# Shaping a Minibinder to a DUF4019 Domain

The surface covered by this binder runs along an exposed β-strand edge, with helices on one side and a proline-containing loop on the other. It is largely hydrophobic, with scattered charged side chains. It belongs to a DUF4019 domain-containing protein from a Betaproteobacteria bacterium.

Target sequence: MIRSFRNRAQRSVAVICAAWLVAGFALAQDPKATAAQGAAREWLALADRADAQASWSAAGKKFQAAMPVTGWADALAKARTPMGSVKSRTIFKTDFTKSFPGAPDGDYALIVYTTRFANKAEGHETLTLERESDGKWRVVGYFIR

Starting binder, 66 residues: MSIIDKIEEKLKEKIGPDYKEVLEFLKEIIGDDDDDDILLIIFVFKDKNGKYYTIYYYKDSDITIQ

Backbone model:
Amino acid sequence: MIRSFRNRAQRSVAVICAAWLVAGFALAQDPKATAAQGAAREWLALADRADAQASWSAAGKKFQAAMPVTGWADALAKARTPMGSVKSRTIFKTDFTKSFPGAPDGDYALIVYTTRFANKAEGHETLTLERESDGKWRVVGYFIR
Amino acid sequence: MSIIDKIEEKLKEKIGPDYKEVLEFLKEIIGDDDDDDILLIIFVFKDKNGKYYTIYYYKDSDITIQ
Repeated sequence: MIRSFRNRAQRSVAVICAAWLVAGFALAQDPKATAAQGAAREWLALADRADAQASWSAAGKKFQAAMPVTGWADALAKARTPMGSVKSRTIFKTDFTKSFPGAPDGDYALIVYTTRFANKAEGHETLTLERESDGKWRVVGYFIR
Repeated sequence: MSIIDKIEEKLKEKIGPDYKEVLEFLKEIIGDDDDDDILLIIFVFKDKNGKYYTIYYYKDSDITIQ
């Protein structure tokens, strides 16, 4: 039979991996990755408890400019409530880039997760974070599949 | 029509022929295969003139670029 699994899940993962960048194995523990992953973890904790105001306030300026908190609250509720609570969340990949289509050069992190929700055994989340001028990593994008 | 096809149409309308680079990067984040299971997209981009936009979609919503 047919392929049934999950070309899209695998392809999404493959697209983000930029696999030849793994030449930086020894750099997997660099302080920038730790900082971006820590900021992402803290932000996700707010989103996981459906705290739209806190997660909006903690997000980066580009995130806040893109939508009012009421729009974010609606999006968060509609995207996450049916999924139920997070049972596990594992970083699959973290990539850094200084350029982003349609954005000026800067420090961006893309963090891909495999997430098990109570009502979805295999979810995928991607966070995009920007290192803002004060040196802190803040969420500017969020994708769930 | 897929979510990606709808986003492509709105990008063409919003930023004109330069949409392709933005669309290709979006596809790298979300994939370009079967997309009927996408629950949320918040994706910020900039046009060639430096103006910022966000693609904003959640399950069963309209797609907004603003």

All structures and outcomes here are computed predictions, not laboratory measurements.

The binder's first strand pairs with target Tyr142 and Ile144 through backbone hydrogen bonds. Its second strand faces the target's helices, while its second helix reaches target Phe100, Pro101 and Phe143. Each mutant is compared with the parent sequence, the best design so far. Mutated positions always belong to the binder.

## 1. Asp34Phe

Set against the parent sequence, Asp34Phe is predicted to be a much weaker binder. Asp34, in an acidic loop, makes a backbone hydrogen bond to target Arg145. Phenylalanine merely rests against that arginine, and binder Asp37 loses its salt bridge to it. The aromatic ring probably disturbs the loop's polar contacts. The parent stays.

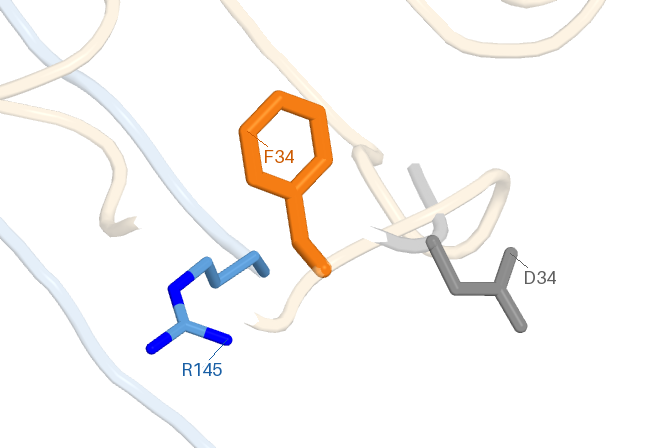
Asp34Phe beside target Arg145, with the old binder laid onto the new pose, the old side chain gray, the new one orange and target residues blue. Throughout, dashed lines are the polar contacts of just the one model drawn; only those that persist from model to model count as bonds in the text.

## 2. Ile30Val, Ile38Glu and Leu39Val

The predicted outcome of these mutations is a large loss of binding. In the parent, helical Ile30 and loop residue Ile38 cover target Phe143, while strand residue Leu39 meets target Met83 and Ile144. The mutant cannot be placed reliably, so its contacts are unknown. Shortening two hydrophobic side chains and charging another may strip this patch of cover. The parent stays.

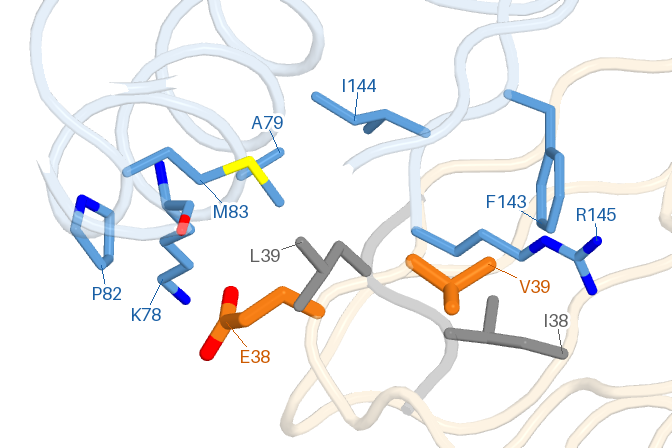
Leu39Val and Ile38Glu with target Met83, Phe143, Ile144 and Arg145.

## 3. Tyr58Val

Tyr58Val is predicted to enhance binding. On the second strand, valine gives up tyrosine's hydrogen bond to target Asp74 but still touches target Ala75 and Lys78. The contacts do not explain the gain, although valine's preference for β-strands may help. This mutant becomes the parent sequence.

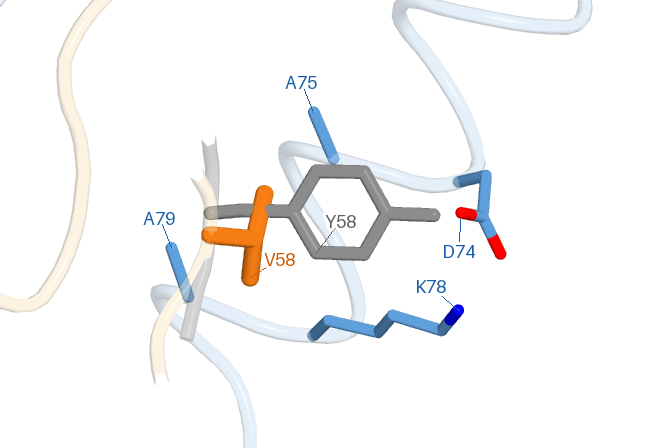
Tyr58Val with target Asp74, Ala75, Lys78 and Ala79.

## 4. Phe25Tyr, Lys46Glu and Thr54Val

For this trio, the computed verdict is a gain in binding. Helical Tyr25 keeps target Phe100 and Pro101 and adds Ala103. At the end of the first strand, Glu46 retains target Pro104 but loses Ala103 and the backbone bond to Gly102. On the second strand, Val54 reaches target Met67 as well as Ala66, plausibly a better nonpolar match. This comparison cannot apportion credit, and all three are carried forward.

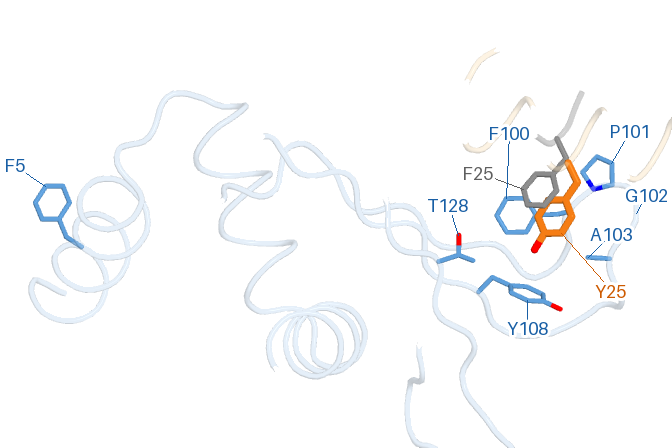
Phe25Tyr with target Phe100, Pro101, Gly102 and Ala103.

## 5. Ile42Val

The point about Ile42Val is that it leaves the predicted interaction essentially unchanged. Both side chains extend from the first strand to target Phe63 and Trp72, and the backbone still pairs with target Tyr142. Isoleucine's extra carbon appears dispensable. The parent stays.

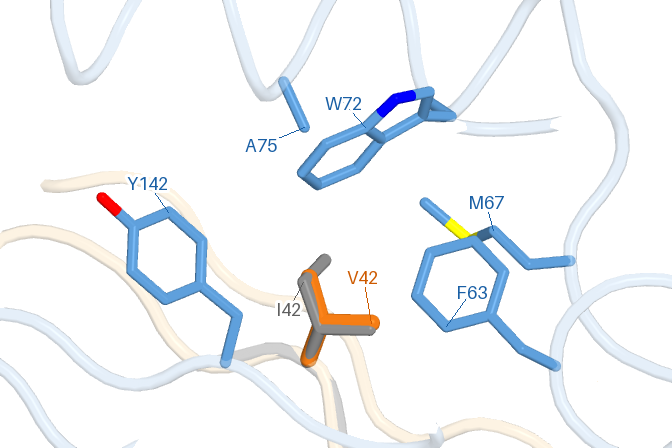
Ile42Val with target Phe63, Met67, Trp72 and Tyr142.

## 6. Asp37Gln, Ile41Leu and Ile42Trp

This mutant is modelled as a far weaker binder than its parent. Gln37, like the aspartate it replaces, only grazes the target, and Leu41 keeps target Phe143. Trp42 adds target Met67, Gly71 and Ala75. More contact need not mean better fit: the large ring may crowd the site, though the other mutations could also be responsible. None is kept.

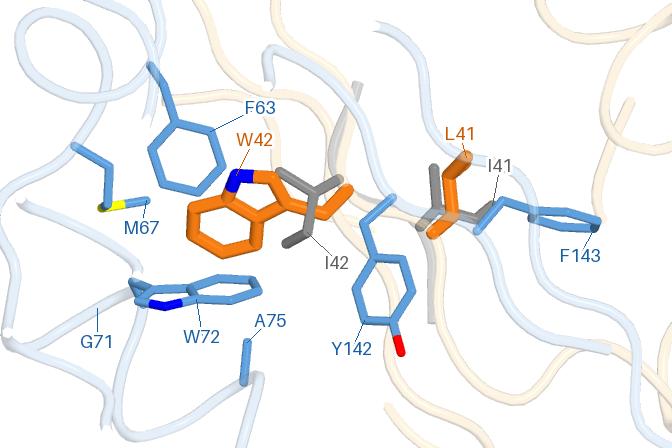
Ile42Trp and Ile41Leu with target Phe63, Met67, Trp72, Ala75 and Phe143.

## 7. Leu39Tyr, Tyr56Gln and Val58Lys

These mutations bring a large loss of predicted binding. Tyr39 preserves leucine's contacts, but on the second strand Gln56 only brushes target Met67, against which tyrosine rests. Lys58 forms a salt bridge with target Asp74 while approaching the like charge of target Lys78. Repulsion and poorer hydrophobic cover may outweigh the new bridge. The parent stays.

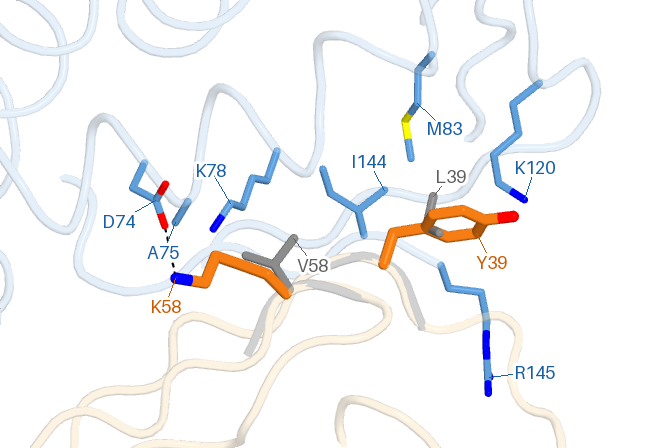
Leu39Tyr and Val58Lys with target Asp74, Lys78, Met83 and Lys120.

## 8. Ile3Leu

Ile3Leu is predicted to do little to binding. Position 3 lies in the first helix, where neither side chain makes lasting contact with the target, so a conservative exchange has little to act on. The parent stays.

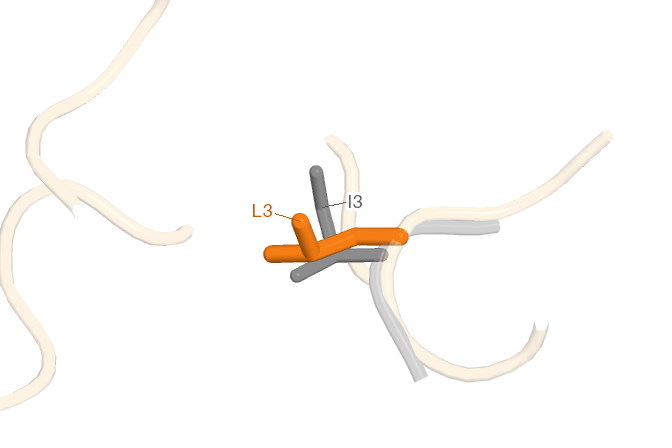
Ile3Leu, with no target residue close enough to be drawn.

## 9. Tyr52Gln

The computed verdict for Tyr52Gln is no real change in binding. On the second strand, glutamine retains target Lys62 but loses Ala65, suggesting that the aromatic ring is not essential. The parent stays.

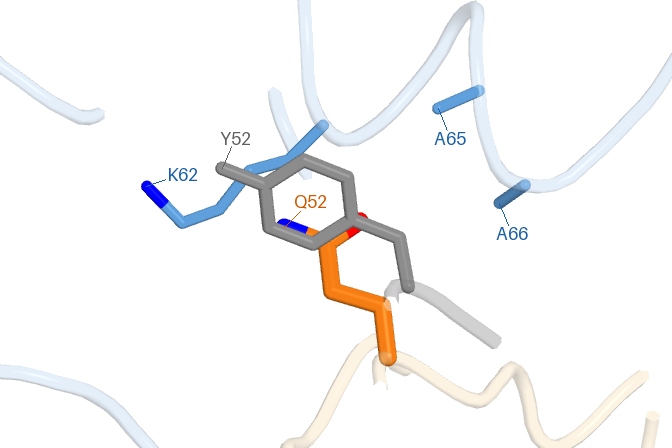
Tyr52Gln with target Lys62, Ala65 and Ala66.

## 10. Asp37Ala, Ile38Tyr and Glu46Ile

Together, these mutations weaken the predicted interaction. Ala37 remains marginal to target Arg145, Tyr38 spreads from target Phe143 to Ile144 and Arg145, and Ile46 adds target Ala103 and a backbone bond to Gly102. These contacts do not explain the loss, though removing two negative charges near target lysines and arginine may matter. The parent stays.

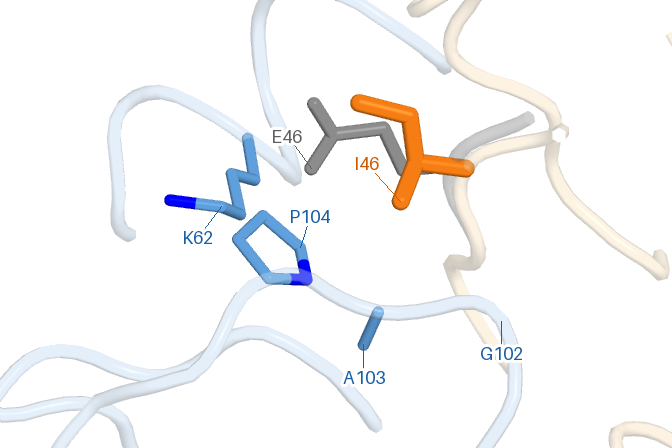
Glu46Ile with target Lys62, Gly102, Ala103 and Pro104.

## 11. Val44Glu

Compared with its parent, Val44Glu is expected to bind far more weakly. Val44, on the first strand, rests against target Lys62 and Ala66. The mutant yields no dependable binding arrangement. Despite the nearby lysine, a carboxylate is probably too costly to shield from water here. The parent stays.

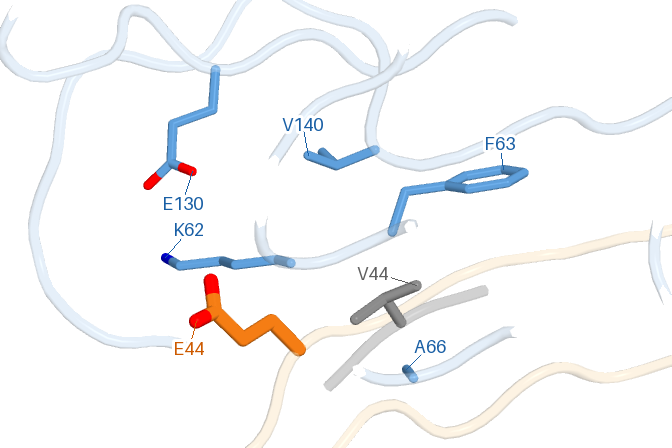
Val44Glu laid onto the earlier design's pose, with target Lys62, Phe63, Ala66, Glu130 and Val140.

## 12. Ile29Leu, Ile38Val and Leu39Glu

The predicted outcome of this combination is a gain in binding. Helical residue 29 trades target Leu110 for Thr126, Phe143 and a backbone bond to Arg145. Val38 keeps target Phe143 and adds Arg145. Glu39 preserves strand pairing and contact with target Met83 while forming a salt bridge with target Lys120.

Binder Asp34 and Asp37 also gain backbone hydrogen bonds, to target Arg145 and Lys120 respectively. Charge complementarity is a plausible contributor, although no mutation is isolated. This mutant becomes the parent sequence.

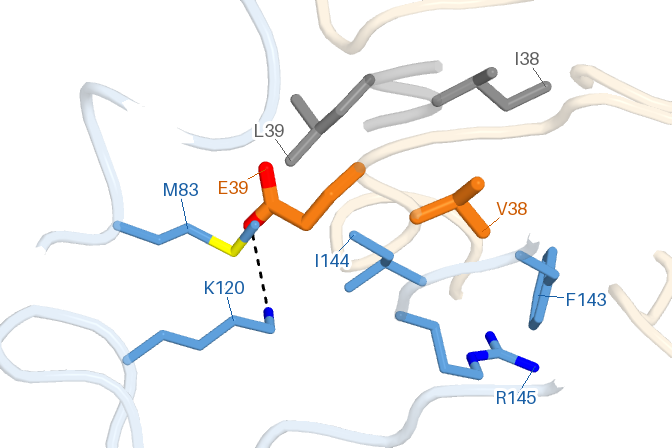
Leu39Glu and Ile38Val with target Met83, Lys120, Phe143, Ile144 and Arg145.

## 13. Glu39Gln, Ile42Met and Glu46Gln

These mutations are predicted to reduce binding sharply. Gln39 loses target Lys120, salt bridge included, and the loop hydrogen bonds of binder Asp34 and Asp37 disappear. Met42 leaves target Trp72 for Met67 and Tyr142, while Gln46 keeps glutamate's contacts. Lost charge pairing is a likely cause, but methionine may share the blame. The parent stays.

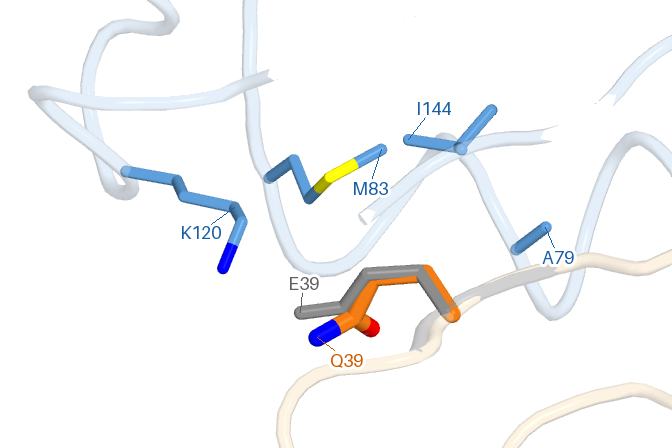
Glu39Gln with target Ala79, Met83, Lys120 and Ile144.

## 14. Asp34Phe

In the current parent, the computed verdict for Asp34Phe is a large loss of binding. The backbone bond to target Arg145 again vanishes, and this time phenylalanine finds no lasting contact. The binder's second helix also loses several contacts. Aspartate may hold the loop in a suitable shape, and it is retained.

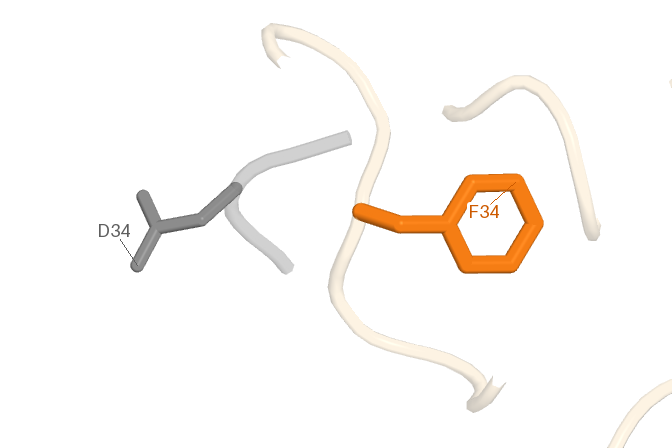
Asp34Phe with the old binder laid onto the new pose and no target residue close enough to be drawn.

## 15. Ile42Val

In this background, Ile42Val leaves the predicted interaction much as it is. Contacts with target Phe63 and Trp72 and pairing with Tyr142 all persist, so either β-branched side chain seems to fit. The parent stays.

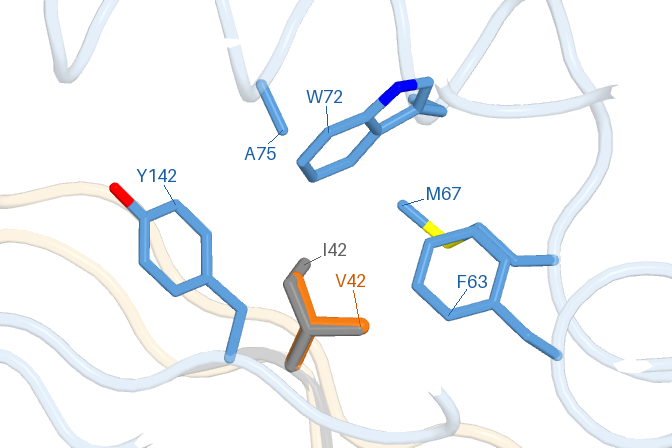
Ile42Val with target Phe63, Met67, Trp72 and Tyr142.

## 16. Glu21Thr, Val38Glu and Val54Asp

Set against the parent, this mutant is predicted to be a much weaker binder. In the parent, helical Glu21 touches target Pro101, Val38 meets Phe143 and Arg145, and Val54 covers Ala66 and Met67. No trustworthy complex emerges for the mutant. Placing acids against two largely nonpolar patches is a likely cause, though their effects cannot be separated. The parent stays.

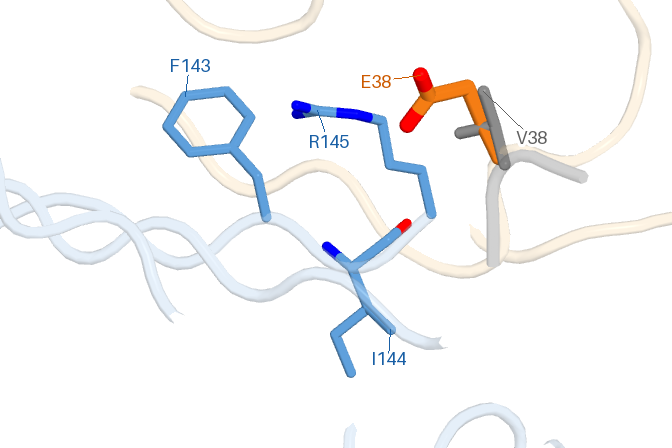
Val38Glu with target Phe143, Ile144 and Arg145.

## 17. Val54Thr

The predicted outcome of Val54Thr is a large loss of binding. Threonine gains a hydrogen bond to the backbone of target Ala66 but loses Met67, and binder Tyr52 loses target Ala65 and Ala66. Because valine and threonine are nearly the same shape, the result suggests that this site prefers a methyl group to a hydroxyl. It also supports a role for Thr54Val in mutant 4. Valine is retained.

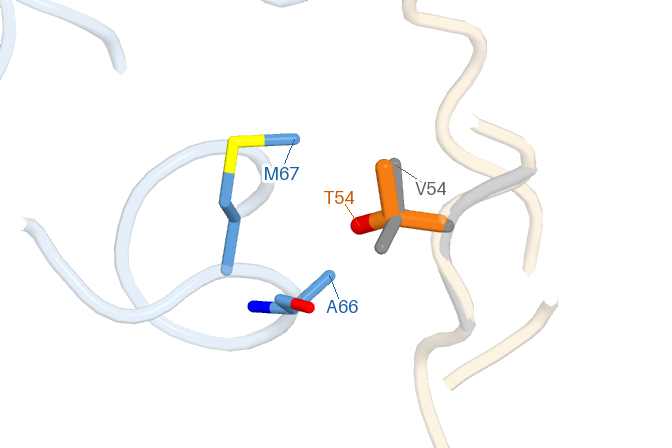
Val54Thr with target Ala66 and Met67.

## What the target wants from a binder

The best design is mutant 12, which carries Phe25Tyr, Ile29Leu, Ile38Val, Leu39Glu, Lys46Glu, Thr54Val and Tyr58Val. It is predicted to bind far better than the starting design, with a confidently modelled interface.

Final binder: MSIIDKIEEKLKEKIGPDYKEVLEYLKELIGDDDDDDVELIIFVFEDKNGKYYVIYYVKDSDITIQ

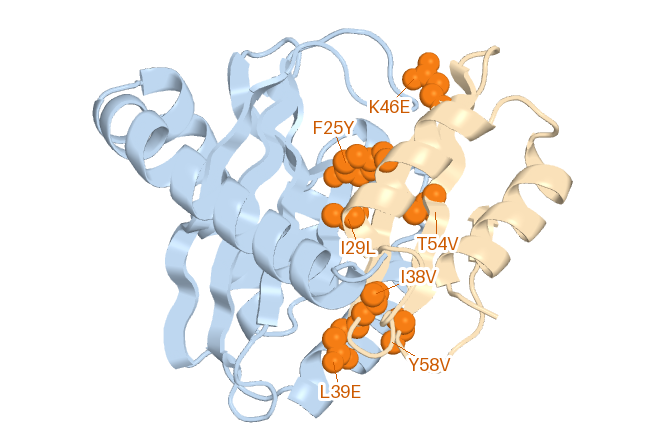
The final complex, with the target pale blue, the binder pale orange and side chains that differ from the start shown as orange spheres.

The predictions favor a strand that pairs with target Tyr142 and Ile144 through binder positions 39, 40 and 42, supported by compact hydrophobic side chains. Isoleucine or valine suits position 42, against target Phe63 and Trp72. Valine suits position 44 beside target Lys62 and Ala66, position 54 over Ala66 and Met67, and position 58 against Ala75 and Lys78. Aliphatic residues at 29, 30, 38 and 41 cover target Phe143, and an aromatic residue at 25 meets Phe100 and Pro101, although these preferences are not tested singly.

Negative charge is favored in particular places: Asp34 in the loop beside target Arg145 and, less certainly, Glu39 opposite target Lys120. Positions 3 and 52 tolerate the changes tried.

The predictions argue against phenylalanine at 34, glutamate at 44 and even a small polar group at 54. Glutamate at 38, tryptophan or methionine at 42 and lysine at 58 are also suspect, though each appears only alongside other mutations. On this surface, matching the local chemistry appears to matter more than adding contacts.